Biochemist: The target is a DUF1795 domain-containing protein from Betaproteobacteria.

Target sequence: MHNDTDRIHFHEGSIALPPGFEDRTTNLFVPTDPATQPNLSVARDWLKDGEALAAYVDRQLGVLKARMPGHRLLSRQAEQLGPDARVLDGERIDATYRSGSQTIRQRQAVFVVAPRRALIFTASSPAALDEAFEAFWRAWLGGYRSPDSPQDSSPNHPD

Starting binder: MSERKREVEYEEEYNGERYRVKLDIEEDEDGDVTILITLTRLDDGEESIALVKINSDGNPVLLFTQPGLVDALMYVVNKAVDAVLRAMR

Modelled complex:
């Protein structure tokens, strides 16, 4: 990636970001049935200079534990992003939270995708994370393609 | 440098529905600000929450959101982030 042009990518294409503007993109994908289906998000953050991914996750867990009602950490484990041939390794956190009388189940996966650049994939669900969710989650992360991968930029079309 | 904490509560109207909004705002020693947003729809008491971290450089990161009341929740989140960013400048 070149520092002299930062491109913002979306469904319909990309556009250069003018000087003096900040990209605050957060992707939020909402379900058609929010009572039973998760919402999904992709957030972006910066690691501090010299901060390893594990230390970043420690720091974010500290924030979530301190701030979120009813925080209960269920698991923290390794996670992978991308297709089998070219995965990025990261960390995954499962937790629950209270929202009024409701328990919300959240899975977050964090990956360093460029120097100091964290990409955070989140699913937040009112329902249990069952086998259907696990298959969905694996497919979702498995669909990630980096912008620099020759095979990720677009599928080949018949000539 | 000590943490700064602030609580704000007000009513918001969105799409013809009335909501109670509670913002719990904390600043840490590094200058990072977190906003816990609790939204309650007044007609039925349905609650939804979000958490945003605003890094000291002003970069907001949505750390938590949920499907319930999501349109109203994100409307309030965006207003809260804007208000905090303006106060940081």

Structural biologist: All structures and binding effects here are computed predictions, not measurements.

Biochemist: What happens with binder changes D24E, I49T and P67K?

Structural biologist: D24 makes a backbone hydrogen bond to target R67, I49 touches target M68, P69 and S99, and P67 meets target P31, P34, P38 and N39. Predicted affinity decreases. E24 keeps its bond and K67 bonds to target P34, but T49 loses steady contact, perhaps being too polar.

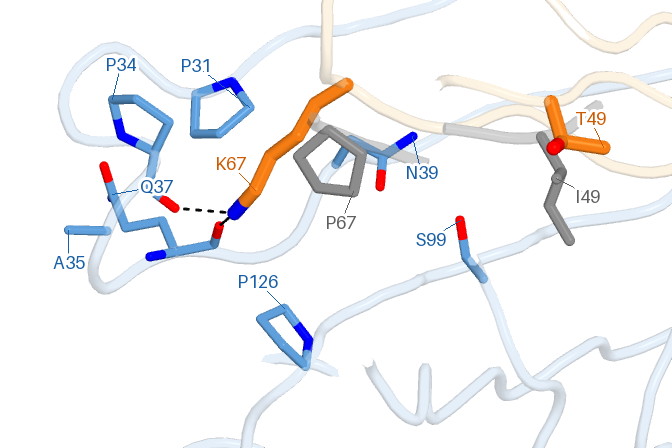
P67K and I49T near target P34 and S99, with old side chains gray, new ones orange and target residues blue. Throughout, dashed lines are the polar contacts of just the one model drawn; a bond that most other predictions lack is treated as absent in the text.

Biochemist: And K53R with Q66P?

Structural biologist: K53 bonds with target D45 and Q60; Q66 contacts target N39, S99 and I104. Predicted affinity is essentially unchanged, so the starting design remains the incumbent. Arginine preserves lysine's partners. P66 keeps only the backbone bond to target N39, suggesting glutamine's side chain is dispensable.

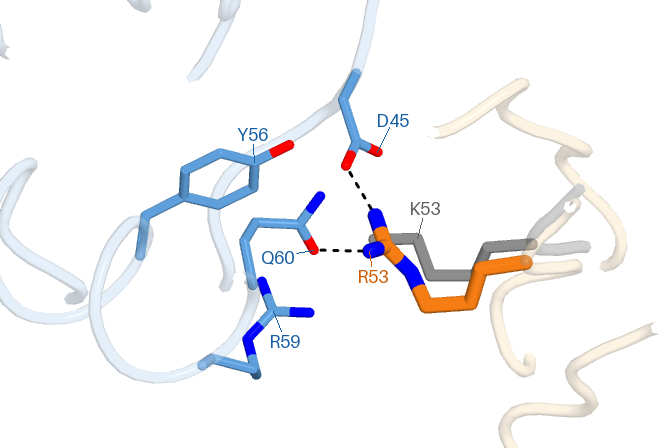
K53R beside target D45, R59 and Q60.

Biochemist: What about D24Q, V61L and V70R?

Structural biologist: The original residues meet target R67, D45 and V30, respectively. This candidate is predicted to bind far worse. It cannot be placed reliably on the target, so contacts offer no explanation.

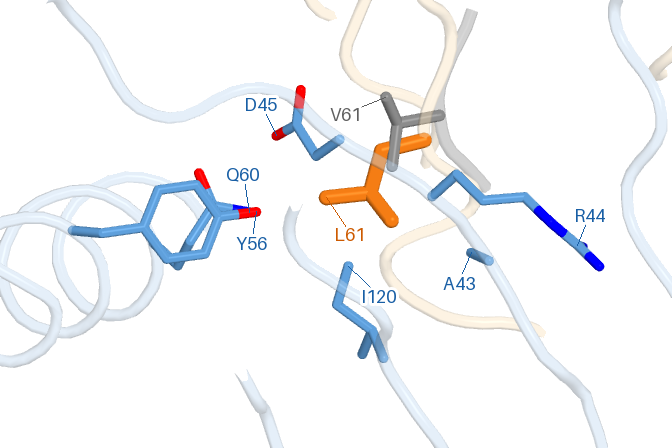
V61L near target A43, D45 and I120.

Biochemist: How do L36F and M74F fare?

Structural biologist: L36 rests against target P69, and M74 against target L28. The pair is computed to be strongly unfavorable. No trustworthy binding arrangement emerges; crowding by the rings is only a guess.

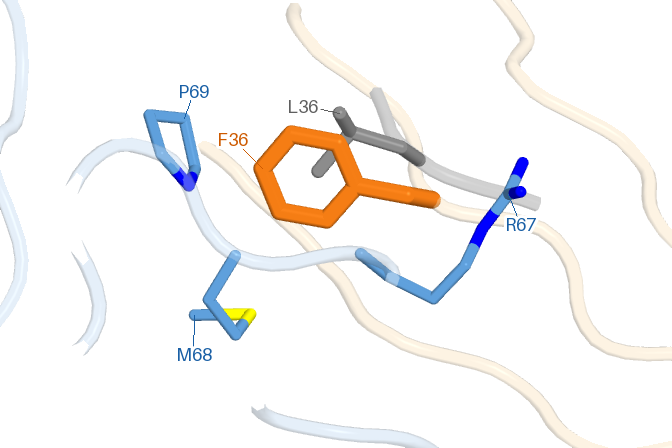
L36F beside target R67, M68 and P69.

Biochemist: What about Q66A with V70T?

Structural biologist: Q66 contacts target N39, S99 and I104, while V70 touches target V30. Predicted affinity increases, making this the incumbent. A66 keeps only its backbone bond, T70 retains valine's contact, and binder T65 gains a backbone bond to target N39. The loop may settle better, though either change could be responsible.

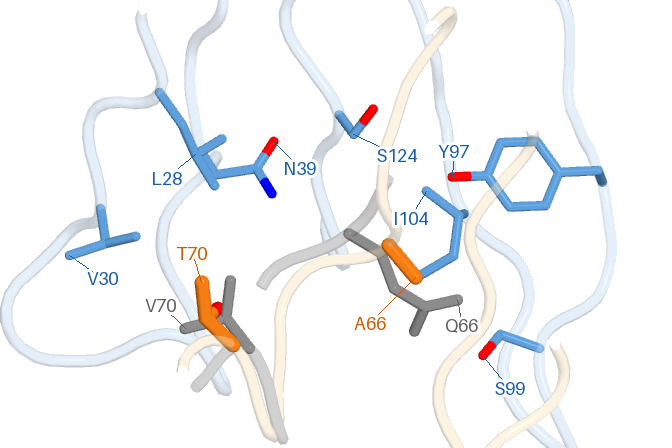
Q66A and V70T near target V30, N39 and S99.

Biochemist: And R4E, N59R and F64A?

Structural biologist: R4 has no stable contact, N59 grazes target W46, and F64 lies against target L64, M68, Y97 and Q106. The candidate is predicted to bind better and becomes the incumbent. Binder R59 leans on target W46, despite the target's positive R117 nearby. A64 still touches target M68 and Y97, and its neighbors gain backbone bonds to target Q106 and Y97. Removing the ring may let the strand sit closer, but that change is not isolated.

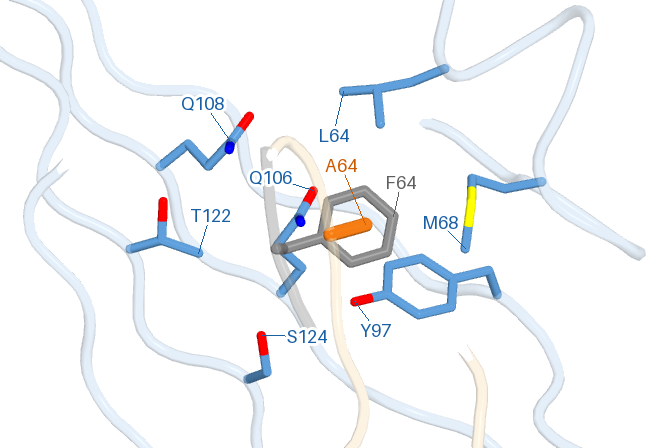
F64A among target M68, Y97 and Q106.

Biochemist: What do E26V and T65H do?

Structural biologist: E26 forms a salt bridge with target R67; T65 bonds to target N39 and Y97. Predicted affinity holds level, and neither is kept. V26 touches that arginine without pairing charges, while H65 bonds to target S41, Y97 and S124. The effects may be small or may cancel.

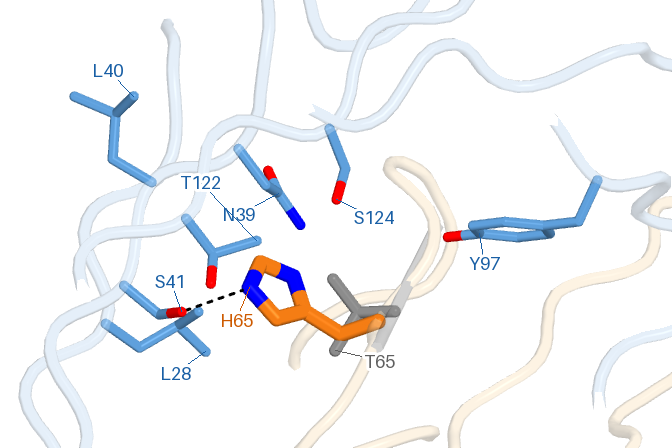
T65H near target N39, S41 and Y97.

Biochemist: How about L62H, T70N and D82V?

Structural biologist: L62 touches target T26, T70 touches target V30, and D82 has no steady partner. Predicted affinity decreases sharply. H62 and N70 keep those contacts, but binder T65 loses its bonds to target N39 and Y97, suggesting a disturbed strand.

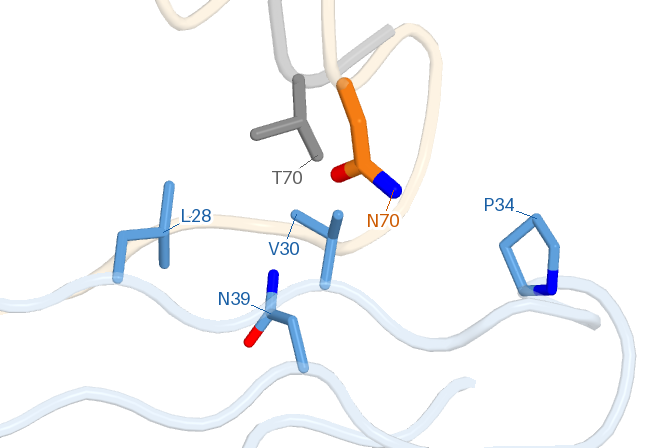
T70N near target L28, V30 and N39.

Biochemist: And I25E, T34W and S48N?

Structural biologist: T34 hydrogen-bonds to target R67, which I25 only brushes; S48 grazes target S99. The set is computed to be very unfavorable. W34 trades those bonds for contact with target V63, and binder L51 also leaves the arginine. Disrupting that cluster is a plausible cause.

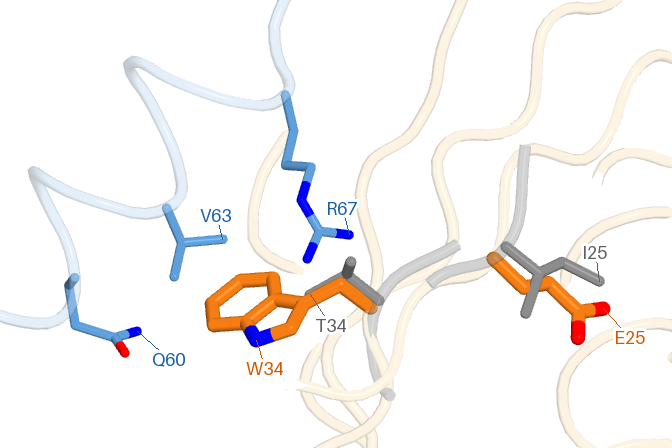
T34W and I25E near target V63 and R67.

Biochemist: What follows from A64L with P67V?

Structural biologist: A64 meets target M68 and Y97; P67 sits against target P34 and P126. This candidate is predicted to bind worse. The replacements add contacts with target Q106 and S124, but binder L63 and T65 lose hydrogen bonds. Extra packing may come at the expense of strand alignment.

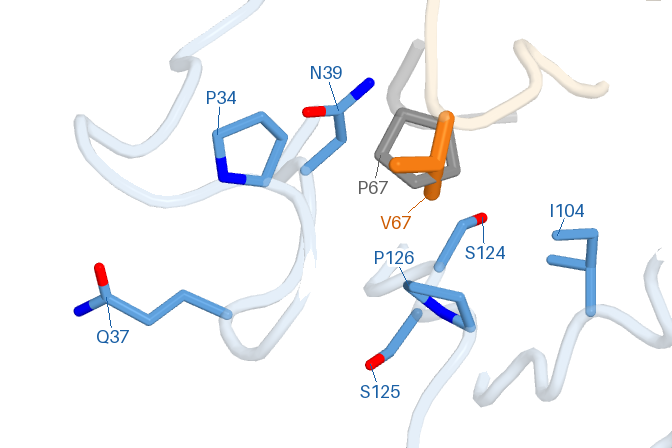
P67V near target P34, S124 and P126.

Biochemist: What about I25M and V61Y?

Structural biologist: I25 skims target R67, and V61 rests on target D45. Together the changes are computed to be unfavorable. M25 stays peripheral, while Y61 reaches target A43 and I120 instead. As with the earlier leucine, it may be too large here.

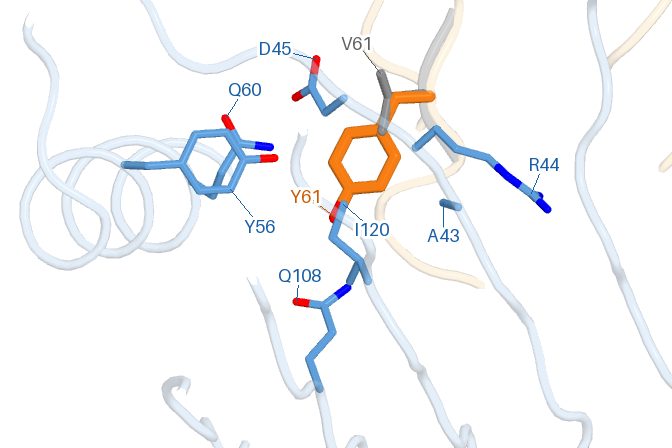
V61Y among target A43, D45 and I120.

Biochemist: And D30E with I49V?

Structural biologist: D30 pairs with target K48; I49 touches target M68, P69 and S99. The candidate is predicted to bind about equally well, so the incumbent stays. The salt bridge survives, and V49 loses only target P69. Unlike similarly sized threonine, valine seems hydrophobic enough.

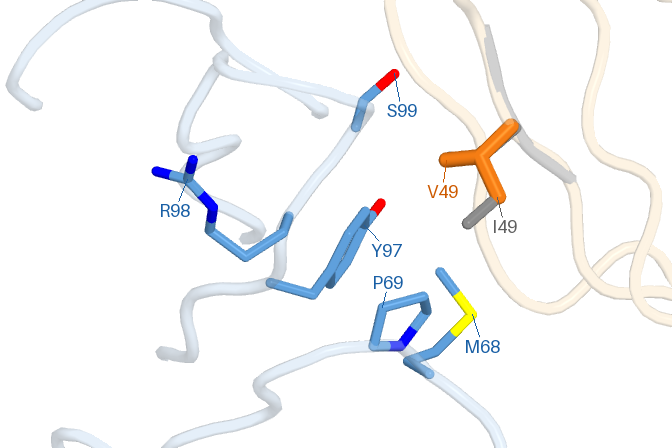
I49V beside target M68, P69 and S99.

Biochemist: How do L51A and N55Q fare?

Structural biologist: L51 nestles against target R67 and M68, while N55 hydrogen-bonds to target D45. Predicted affinity decreases greatly. Q55 keeps the bond, but A51 scarcely reaches the methionine, and binder T34 loses a bond to the arginine. Lost hydrophobic packing is the likelier cause.

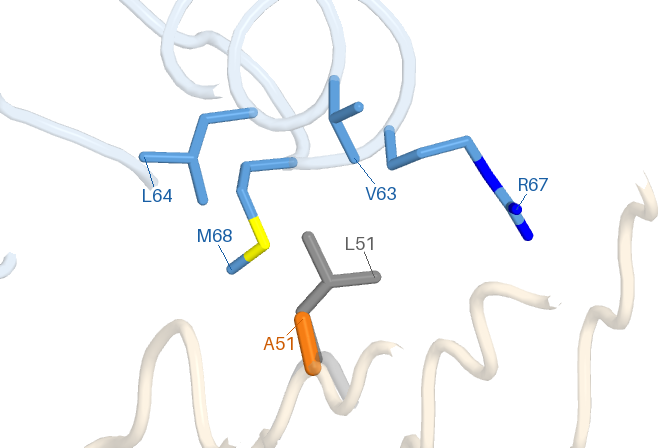
L51A near target L64, R67 and M68.

Biochemist: What about L36M, L63A and L85Y?

Structural biologist: L36 brushes target R67 through P69, L63 makes backbone bonds to target Q106 and Q108, and L85 grazes target R24. The combination is predicted to bind much worse. M36 and Y85 make fuller contact, yet the bond to target Q106 and the salt bridge to target K48 disappear. L63's side chain may help position its strand.

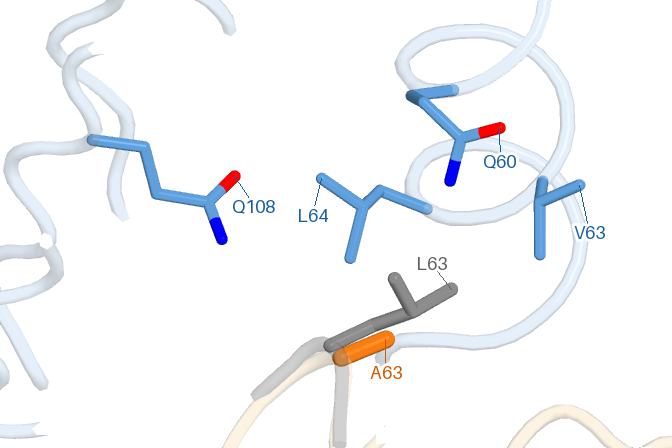
L63A near target V63, L64 and Q108.

Biochemist: And R6L with E26V?

Structural biologist: R6 has no lasting target contact; E26 pairs with target R67. Predicted affinity is about the same, and the incumbent stands. V26 again preserves packing without the salt bridge, suggesting that charge contributes little.

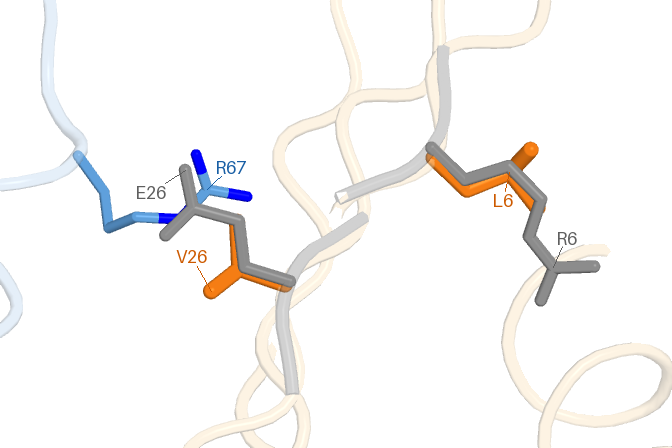
E26V and R6L, shown with target R67.

Biochemist: What do L51V and N55D do?

Structural biologist: L51 touches target R67 and M68, and N55 bonds to target D45. These changes are computed to be highly unfavorable. V51 reaches only the methionine, while D55 puts a negative charge beside the target's aspartate. Both reduced packing and repulsion probably contribute.

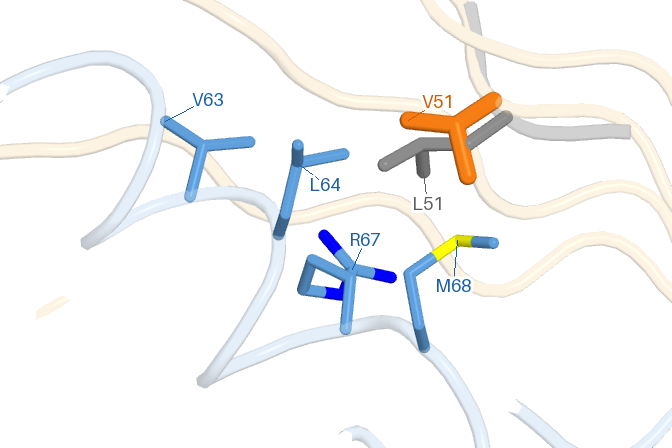
L51V near target R67 and M68.

Biochemist: How about T65M with M74Q?

Structural biologist: T65 bonds to target N39 and Y97; M74 touches target L28. Predicted affinity increases, and both are kept. M65 joins Q74 against that leucine and makes backbone bonds to target N39 and S124. Binder G58 and A66 gain backbone bonds to target R24 and Y97. Flexible methionine may add hydrophobic contact while letting the strand settle, though Q74's share is unresolved.

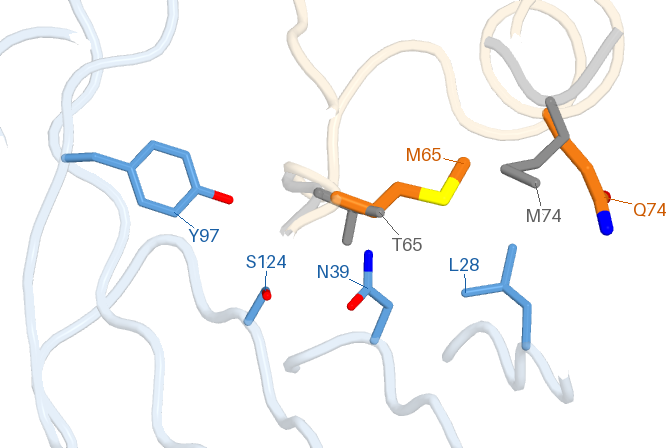
T65M and M74Q near target L28, N39 and S124.

Biochemist: Which candidate is best overall?

Structural biologist: That one, carrying R4E, N59R, F64A, T65M, Q66A, V70T and M74Q. It is predicted to bind far better than the start.

Final binder: MSEEKREVEYEEEYNGERYRVKLDIEEDEDGDVTILITLTRLDDGEESIALVKINSDGRPVLLAMAPGLTDALQYVVNKAVDAVLRAMR

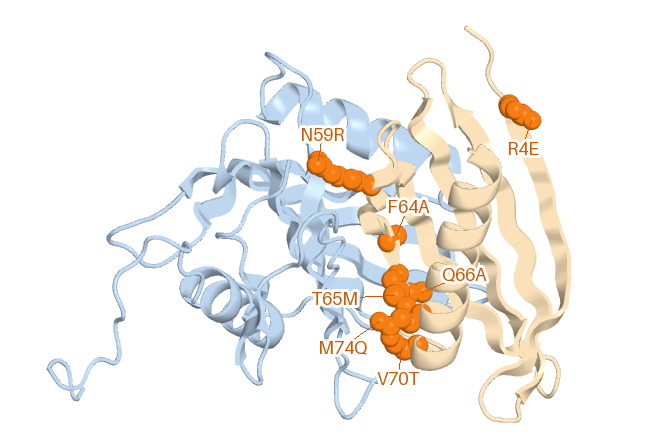
The final complex, with target pale blue, binder pale orange and changed side chains as orange spheres.

Biochemist: What does this target want from a binder?

Structural biologist: The predictions favor backbone bonds from binder positions 58 to 66 to target R24, N39, Y97, Q106, Q108 and S124. On the binder, that stretch does best with arginine at 59, compact valine at 61, leucines at 62 and 63, alanines at 64 and 66, and methionine at 65, followed by P67, T70 and Q74. Around target R67 and M68, they favor a hydrophobic binder residue at 49, leucine at 51 and hydrogen-bonding threonine at 34. Target D45 suits a positive partner at 53 and a neutral amide at 55.

Because changes came in groups, individual preferences remain inferences. The predictions argue against shortening binder L51 or L63, replacing P67, adding bulk at 34, 36, 61 or 64, or placing a negative charge at 55.